Researcher: The target is the glycine cleavage system H protein: MSQIPEELKYSKEHEWVRVDGNRAVIGITDFAQSELGDIVFVELPAIGAEVKAGETFGTVESVKTVSDLYAPVSGKVVEVNGNLGDAPEKVNEDPYGDGWMIAVEMSNPQEVASLLDANGYNAHINA

The starting binder is an antibody Fv: VH: QVQLVQSGAEVKKPGASVKVSCKASGYTFTSYAIHWVRQAPGQGLEWMGYIRPEYGYTKYNEKFKGKATMTSDTSASTAYMELSSLRSDDTAVYYCARNYTPTLIIAYWGQGTTVTVSS VL: DIVMTQSPSTLSASVGDRVTITCKASQSIRSYLAWYQQKPGKAPKLLISDATRLQSGVPSRFSGSGSGTEFTLTISSLQPDDFATYFCQQRHYYPFTFGQGTKLEIK

Predicted complex (target, then binder):
């Protein structure tokens, strides 16, 4: 059903995290994009913004709904996927690749230990 | 300091139109949506829609499509809402408001513009 | 449209009372709910966002709770300045909708 890559970490709010040293790349899961339907707008923070684990970092809008995006880890935004301004449907089409949203330099890498692995996330979405 | 200053009260006859302005200051105008909310006398609040000036993107409450037109002038940091074919039941206070970023929590409000439609 | 139903419509209470206002959504809005205070002739003022998040400068006697379809605004010890009309508002489904309001009268 939903794709859940084994190498990623997940929040209960349906954000995925790819960890590479102190850097974390963040987006929403295949499950989340399917529940939202066709995405028409994504609002993301500016480079240099600070995000805090559990707080909002952005907004995703479908035709009928508005959902907040929650930071799975704390840090400073160092990259933003600018392609989502023109092509928000990449979030639907390739949630783990071209649908990535932000990258942060983590200020508290220990927060990754609180995230779900693929099995834990699979259990979460099927509970 | 975020401020939204709206144009003054208007008295109109049925069939006329009115354009309410909302001048923004104290923030980067293009980074936030401007929402429009109306309040008829003795009534609750109704969300009319928003405009995102950066892209010119608008989202309307279907109830007000064809009645309201939202625009903005980024060089003047000003949002506008025009109401057409006015009827007496368009009499209300009209607010502009700004959300937080990156969420659509409506947080900062203009002072309101009273539009009175009477024959 | 999501219907937001507040109760009571009017509430009379004395200074020092604990006051509770409820808001019911016609379907789940998760926690995408805000509470506003409006005094006569003034624009609404945001008190609480995301069902429970108290806004800066709002007295700690205000609190919010709930998720899904039922939400509560509580004033733990009513003060004279709290005379106003209170609105809930959902921001999960378009169009955004407000409750009909609760007028709090202090006596």
């Amino acid at each position: 059903m939903s794709q859940i890559p084994e190498e990623l970490k997940y929040s209960k709010e349906h954000e995925w995290v790819r960890v590479d040293g102190n850097r974390a790349v963040i987006g929403i899961t295949d499950f989340a994009q399917s529940e939202l339907g066709d995405i028409v707008f994504v609002e993301l923070p500016a480079i240099g913004a600070e995000v805090k684990a559990g707080e909002t970092f952005g907004t995703v809008e479908s035709v009928k709904t508005v959902s907040d995006l929650y930071a799975p880890v704390s840090g400073k935004v160092v990259e933003v996927n600018g392609n989502l301004g023109d092509a928000p449907e990449k979030v639907n089409e390739d949630p783990y690749g071209d649908g990535w949203m932000i990258a942060v330099e983590m200020s508290n890498p220990q927060e990754v230990a609180s995230l779900l692995d693929a099995n834990g996330y699979n259990a979460h979405i099927n509970a | 300091q975020v401020q939204l200053v709206q144009s003054g009260a208007e008295v109109k006859k049925p069939g006329a139109s009115v354009k309410v302005s909302c001048k923004a200051s104290g923030y980067t105008f293009t980074s936030y949506a401007i929402h429009w909310v109306r309040q008829a006398p003795g009534q609750g609040l109704e969300w009319m829609g928003y405009i995102r000036p950066e892209y010119g993107y608008t989202k309307y409450n279907e109830k007000f499509k064809g009645k309201a037109t939202m625009t903005s002038d980024t060089s003047a940091s000003t949002a506008y809402m025009e109401l057409s074919s006015l009827r007496s039941d368009d009499t209300a206070v009209y607010y502009c408001a700004r959300n937080y970023t990156p969420t659509l929590i409506i947080a900062y409000w203009g002072q309101g513009t009273t539009v009175t439609v009477s024959s | 449209d999501i219907v937001m139903t507040q109760s009571p419509s009017t509430l009379s209470a004395s200074v020092g009372d604990r006051v509770t206002i409820t808001c019911k959504a016609s379907q789940s809005i998760r926690s995408y709910l805000a509470w506003y205070q409006q005094k006569p002739g003034k624009a609404p003022k945001l008190l609480i966002s995301d069902a429970t998040r108290l806004q800066s400068g709002v007295p700690s006697r205000f609190s919010g709770s709930g998720s899904g379809t039922e939400f509560t605004l509580t004033i733990s010890s009513l003060q004279p300045d709290d005379f106003a009309t209170y609105f809930c508002q959902q921001r999960h489904y378009y169009p955004f909708t407000f409750g009909q309001g609760t007028k709090l009268e202090i006596k």

Where does it sit?

Modeller: Mainly across target strands that present hydrophobic F41 and V66 among acidic E43, E61 and D68. The structures here are computed, so every effect on binding is a prediction rather than a measurement. Numbering runs sequentially along each chain, without an antibody scheme.

Researcher: Each trial builds on the best design so far, the parent sequence. Heavy-chain L104, in CDR-H3, rests against target V66. If I order L104→H, should I expect better or worse binding?

Modeller: Neither; it is predicted to be about the same. Histidine gives up the V66 contact for a hydrogen bond to target E61, while light-chain Y32 loses touch with target S67. The gain and losses may cancel, and leucine stays.

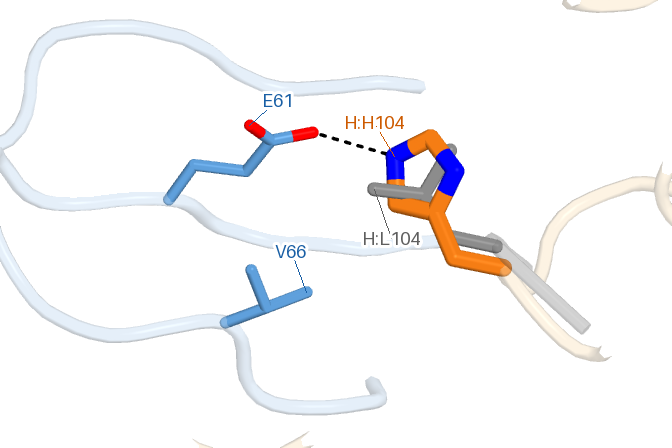
Heavy-chain L104→H near target E61 and V66, with the old side chain gray, the new one orange and target residues blue. Each close-up shows one of several predicted models, with close polar atoms joined by dashes; only those that persist from model to model count as bonds in the text.

Researcher: Heavy-chain Y50 in CDR-H2 hydrogen-bonds to target E61, and light-chain Y93 in CDR-L3 lies against target T65. Could Y50→W/Y93→A cost the binder some grip?

Modeller: Yes, the predicted grip loosens greatly. The variant cannot be placed reliably, so its contacts are unknown. Tryptophan lacks the hydroxyl that suits a carboxylate, and alanine has no ring to cover T65; either or both could be responsible.

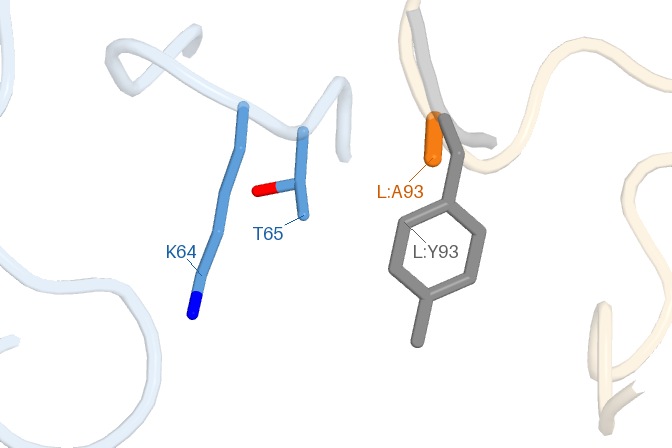
Light-chain Y93→A, laid onto the parent sequence's pose, beside target K64 and T65.

Researcher: Light-chain F96, also in CDR-L3, touches target V66. What would you anticipate from F96→H?

Modeller: A steep decline in computed binding, with no dependable bound arrangement. Valine offers only hydrocarbon to its neighbours, so a smaller, more polar ring probably makes a poor partner.

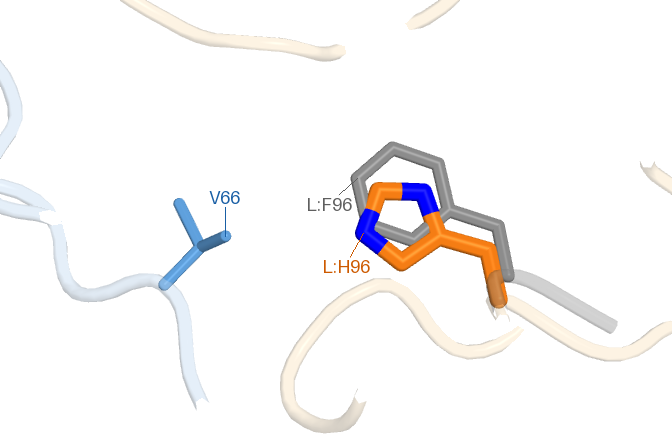
Light-chain F96→H beside target V66.

Researcher: In CDR-L1, light-chain Y32 lies over target S67 and D68 and hydrogen-bonds to the D68 backbone. Does Y32→N make this a better binder?

Modeller: No, a far worse one in the prediction, and its position on the target is uncertain. Asparagine can form hydrogen bonds, but likely lacks both the reach and the broad face of tyrosine.

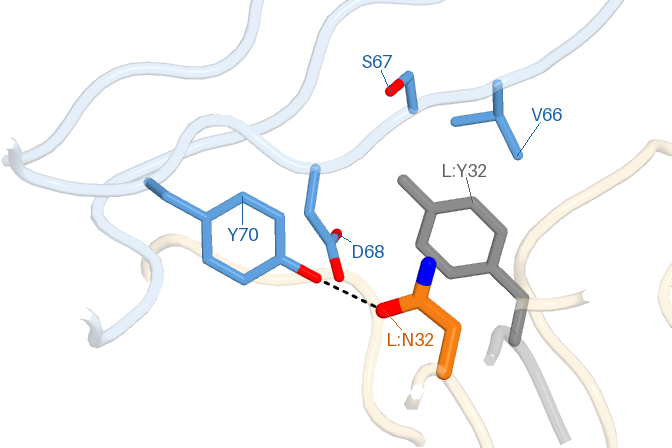
Light-chain Y32→N with target V66, S67, D68 and Y70.

Researcher: Heavy-chain T101 in CDR-H3 hydrogen-bonds to target E43, and light-chain Y93 still meets target T65. Is T101→Q/Y93→F enhancing, neutral or detrimental for affinity?

Modeller: Enhancing, as modelled, and the pair enters the parent sequence. Glutamine keeps the bond to E43, and phenylalanine keeps the contact with T65. A longer donor might reach the carboxylate more comfortably, or a less polar ring might bury more easily. The unchanged contacts don't explain the gain, and neither replacement can be credited alone.

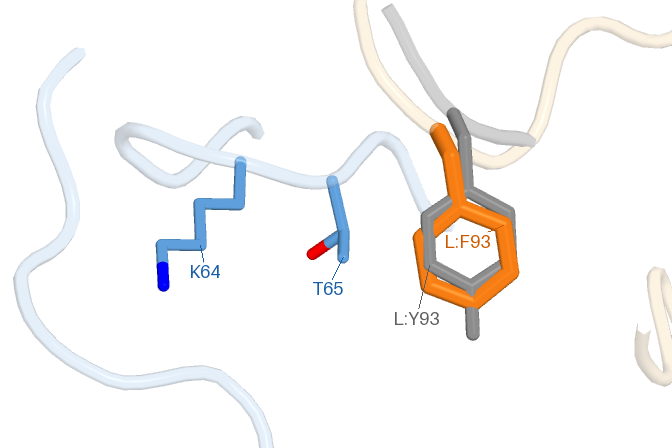
Light-chain Y93→F beside target K64 and T65.

Researcher: Light-chain Y94 in CDR-L3 hydrogen-bonds to target E61, touches target K64 and V66, and pairs backbone to backbone with K64. Would a Y94→R variant bind better or worse than the parent sequence?

Modeller: Much worse; predicted binding drops sharply. Yet arginine forms a salt bridge with E61, bonds to the target S62 backbone, and keeps the V66 contact and backbone pairing. Light-chain H92 also gains contact with target T65. However, packing against K64 disappears, as does the bond from heavy-chain K59 to the target V63 backbone. My inference is that pairing charges here cannot make up for losing an aromatic ring.

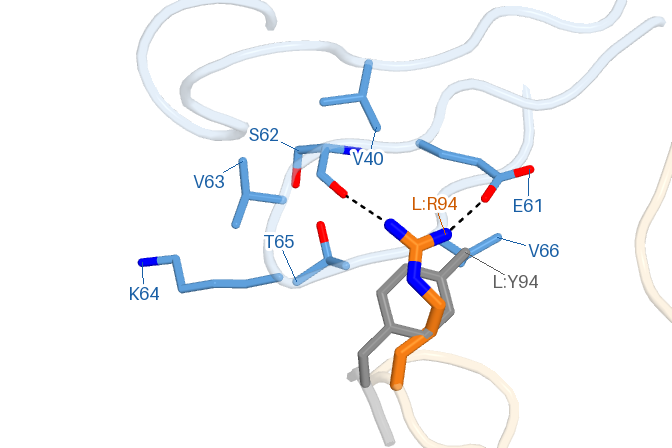
Light-chain Y94→R among target E61, S62, K64 and V66.

Researcher: In the same loop, light-chain H92 hydrogen-bonds to the backbone of target V66 through both its own backbone and its side chain. Could H92→W weaken the hold?

Modeller: Yes, the modelled hold is far weaker. Tryptophan spreads over target T65, V66 and S67 and keeps the backbone pairing, but loses the side-chain bond. At target F41, heavy-chain Y57 makes contact in place of heavy-chain R52. The lost bond may matter more than the added surface, or the bulk may shift the binder.

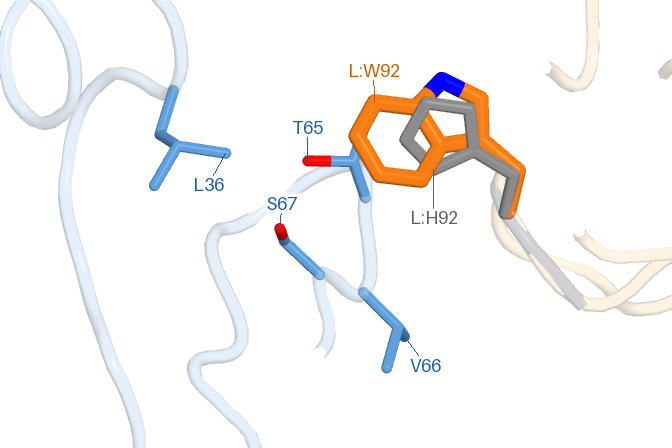
Light-chain H92→W with target T65, V66 and S67.

Researcher: Heavy-chain T103 in CDR-H3 sits against target T56. What do you expect from T103→Y?

Modeller: A large decline in predicted binding. Tyrosine still touches T56, and heavy-chain Y57 gains contact with target F41, so the contacts offer no clear explanation. Possibly the loop accommodates a small, branched residue more easily than a large ring.

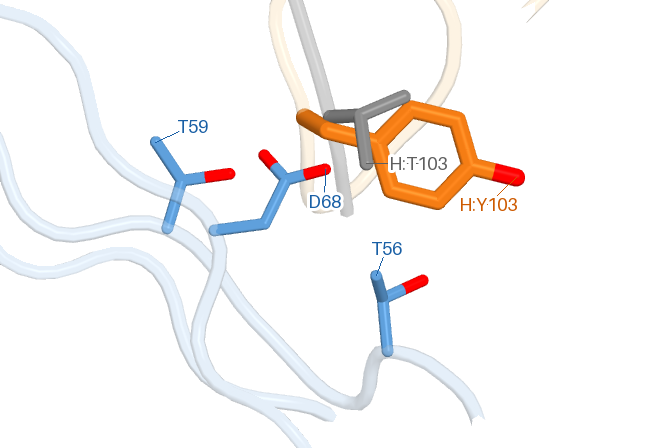
Heavy-chain T103→Y with target T56, T59 and D68.

Researcher: Back at light-chain H92, with its bonds to the target V66 backbone, does H92→K improve the binder?

Modeller: Yes, it is predicted to, and lysine joins the parent sequence. It preserves the bonding to V66 and adds a hydrogen bond to target S67. A slender, flexible donor seems to reach polar groups along this strand that tryptophan only covers.

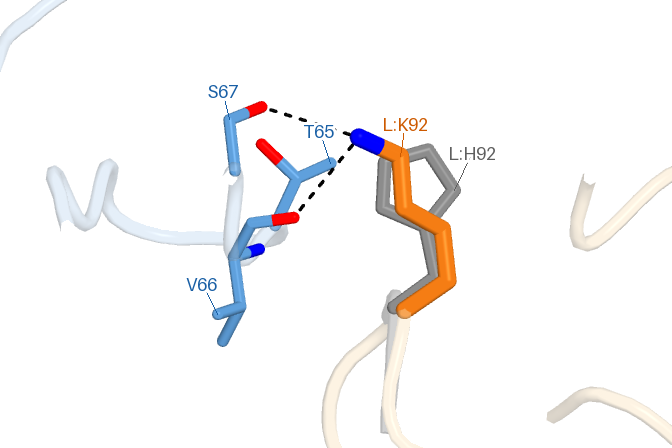
Light-chain H92→K with target T65, V66 and S67.

Researcher: Heavy-chain R52 in CDR-H2 leans on target F41 and forms salt bridges with target E43 and E61. Light-chain Y32 covers target S67 and D68, bonding to the latter's backbone. How would you classify R52→N/Y32→N?

Modeller: Strongly detrimental to computed affinity, with no trustworthy placement. Y32→N is already very damaging alone in the starting design, so this trial cannot tell us what losing the arginine's charge adds.

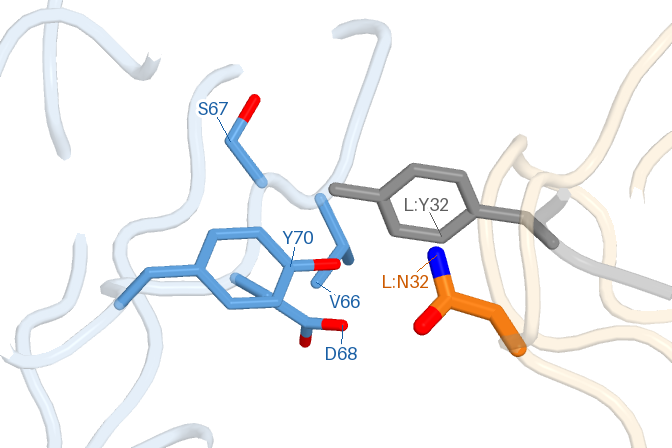
Light-chain Y32→N near target V66, S67, D68 and Y70.

Researcher: In the current parent sequence, heavy-chain L104 touches both target E61 and V66. Does L104→H bind better or worse in this setting?

Modeller: Worse; predicted binding drops. Histidine hydrogen-bonds to E61 and still touches V66, while heavy-chain P102 loses contact with target T56. These contacts don't fully explain the difference from the earlier neutral result. In neither setting does the new bond bring a gain, perhaps because burying a polar ring costs at least as much as the bond returns.

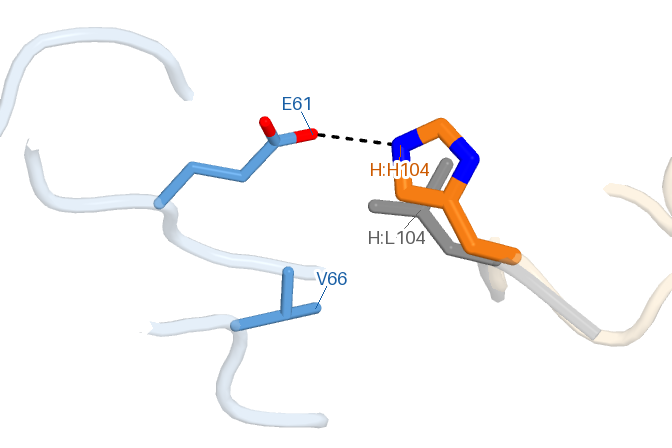
Heavy-chain L104→H beside target E61 and V66.

Researcher: Heavy-chain R52 has that contact with target F41 and those salt bridges to target E43 and E61. Could R52→Y alone cost some grip?

Modeller: Yes, the grip is expected to loosen. Tyrosine lies against F41 and E43 and hydrogen-bonds to E43, but the salt bridges are gone. That suggests positive charge matters between these glutamates, even when the F41 contact survives.

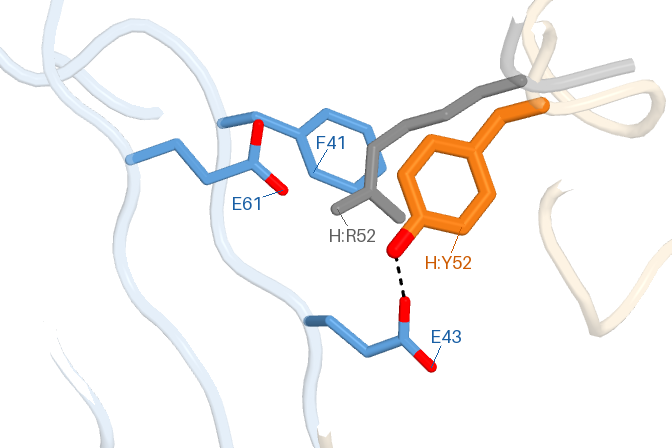
Heavy-chain R52→Y with target F41, E43 and E61.

Researcher: Take heavy-chain R52, between those glutamates, together with light-chain Y32, over target S67 and D68. What would you anticipate from R52→L/Y32→P?

Modeller: A severe decline in modelled binding, with no reliable complex to inspect. Leucine cannot form salt bridges, while proline removes the aromatic ring and hydroxyl and may distort CDR-L1. Their shares of the loss cannot be separated.

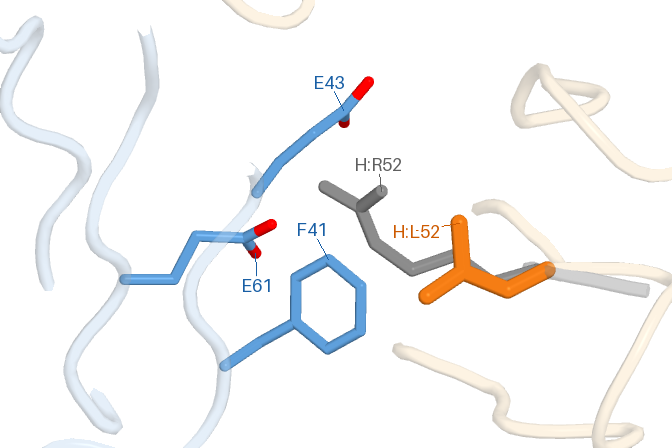
Heavy-chain R52→L, laid onto the parent sequence's pose, with target F41, E43 and E61.

Researcher: Light-chain Y94 now touches target K64, T65 and V66, with hydrogen bonds to target E61 and the K64 backbone. Does Y94→F make a better binder?

Modeller: Yes, according to the prediction, and it is carried into the parent sequence. Phenylalanine keeps that packing and the backbone pairing, and rests against E61 instead of bonding to it. Heavy-chain P102 loses its contact with target T56 here too, so that contact seems dispensable. With heavy-chain Y50 and R52 already engaging E61, the hydroxyl may cost more to bury than it contributes.

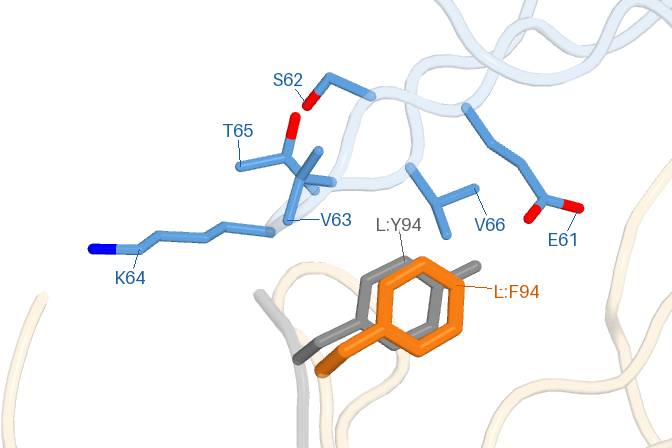
Light-chain Y94→F among target E61, K64, T65 and V66.

Researcher: From that light-chain F94, lying against target E61, K64, T65 and V66, is F94→Q enhancing, neutral or detrimental?

Modeller: Highly detrimental to predicted affinity. Glutamine restores a hydrogen bond to E61 and keeps the backbone pairing, but of the packing only V66 remains. As with arginine, a polar link to E61 appears to be a poor substitute for the ring.

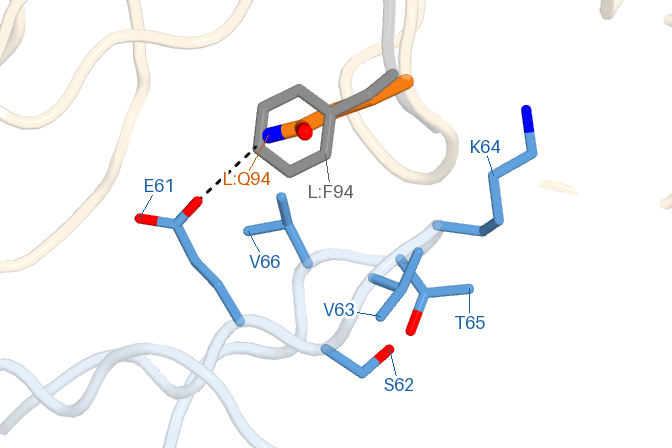
Light-chain F94→Q among target E61, K64, T65 and V66.

Researcher: Which design comes out best overall?

Modeller: The one carrying heavy-chain T101→Q and light-chain H92→K/Y93→F/Y94→F: VH: QVQLVQSGAEVKKPGASVKVSCKASGYTFTSYAIHWVRQAPGQGLEWMGYIRPEYGYTKYNEKFKGKATMTSDTSASTAYMELSSLRSDDTAVYYCARNYQPTLIIAYWGQGTTVTVSS VL: DIVMTQSPSTLSASVGDRVTITCKASQSIRSYLAWYQQKPGKAPKLLISDATRLQSGVPSRFSGSGSGTEFTLTISSLQPDDFATYFCQQRKFFPFTFGQGTKLEIK

It is predicted to bind far better than the starting design, and its interface is modelled with confidence.

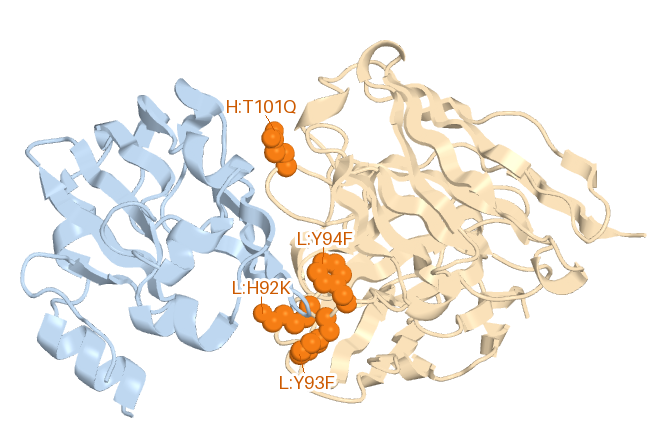
The final complex, with the target pale blue, the binder pale orange and side chains that differ from the start as orange spheres.

Researcher: So what does this target want from a binder?

Modeller: Along target K64 to D68, the predictions favor aromatic rings and backbone pairing from the light chain. That means tyrosine at 32, phenylalanine at 94 and 96, and a flexible donor, lysine, at 92.

Around target F41, E43 and E61, they favor a positive charge at heavy-chain 52, with leucine at heavy-chain 104 spanning target E61 and V66. Heavy-chain Q101 and light-chain F93 are supported only as a pair, and the case for keeping heavy-chain Y50 also rests on a combined trial.

They disfavor large rings at light-chain 92 and heavy-chain 103, and polar substitutes for the rings at light-chain 32, 94 and 96. In particular, trading a hydrophobic side chain for another polar partner to target E61 brings no predicted gain in any of these trials.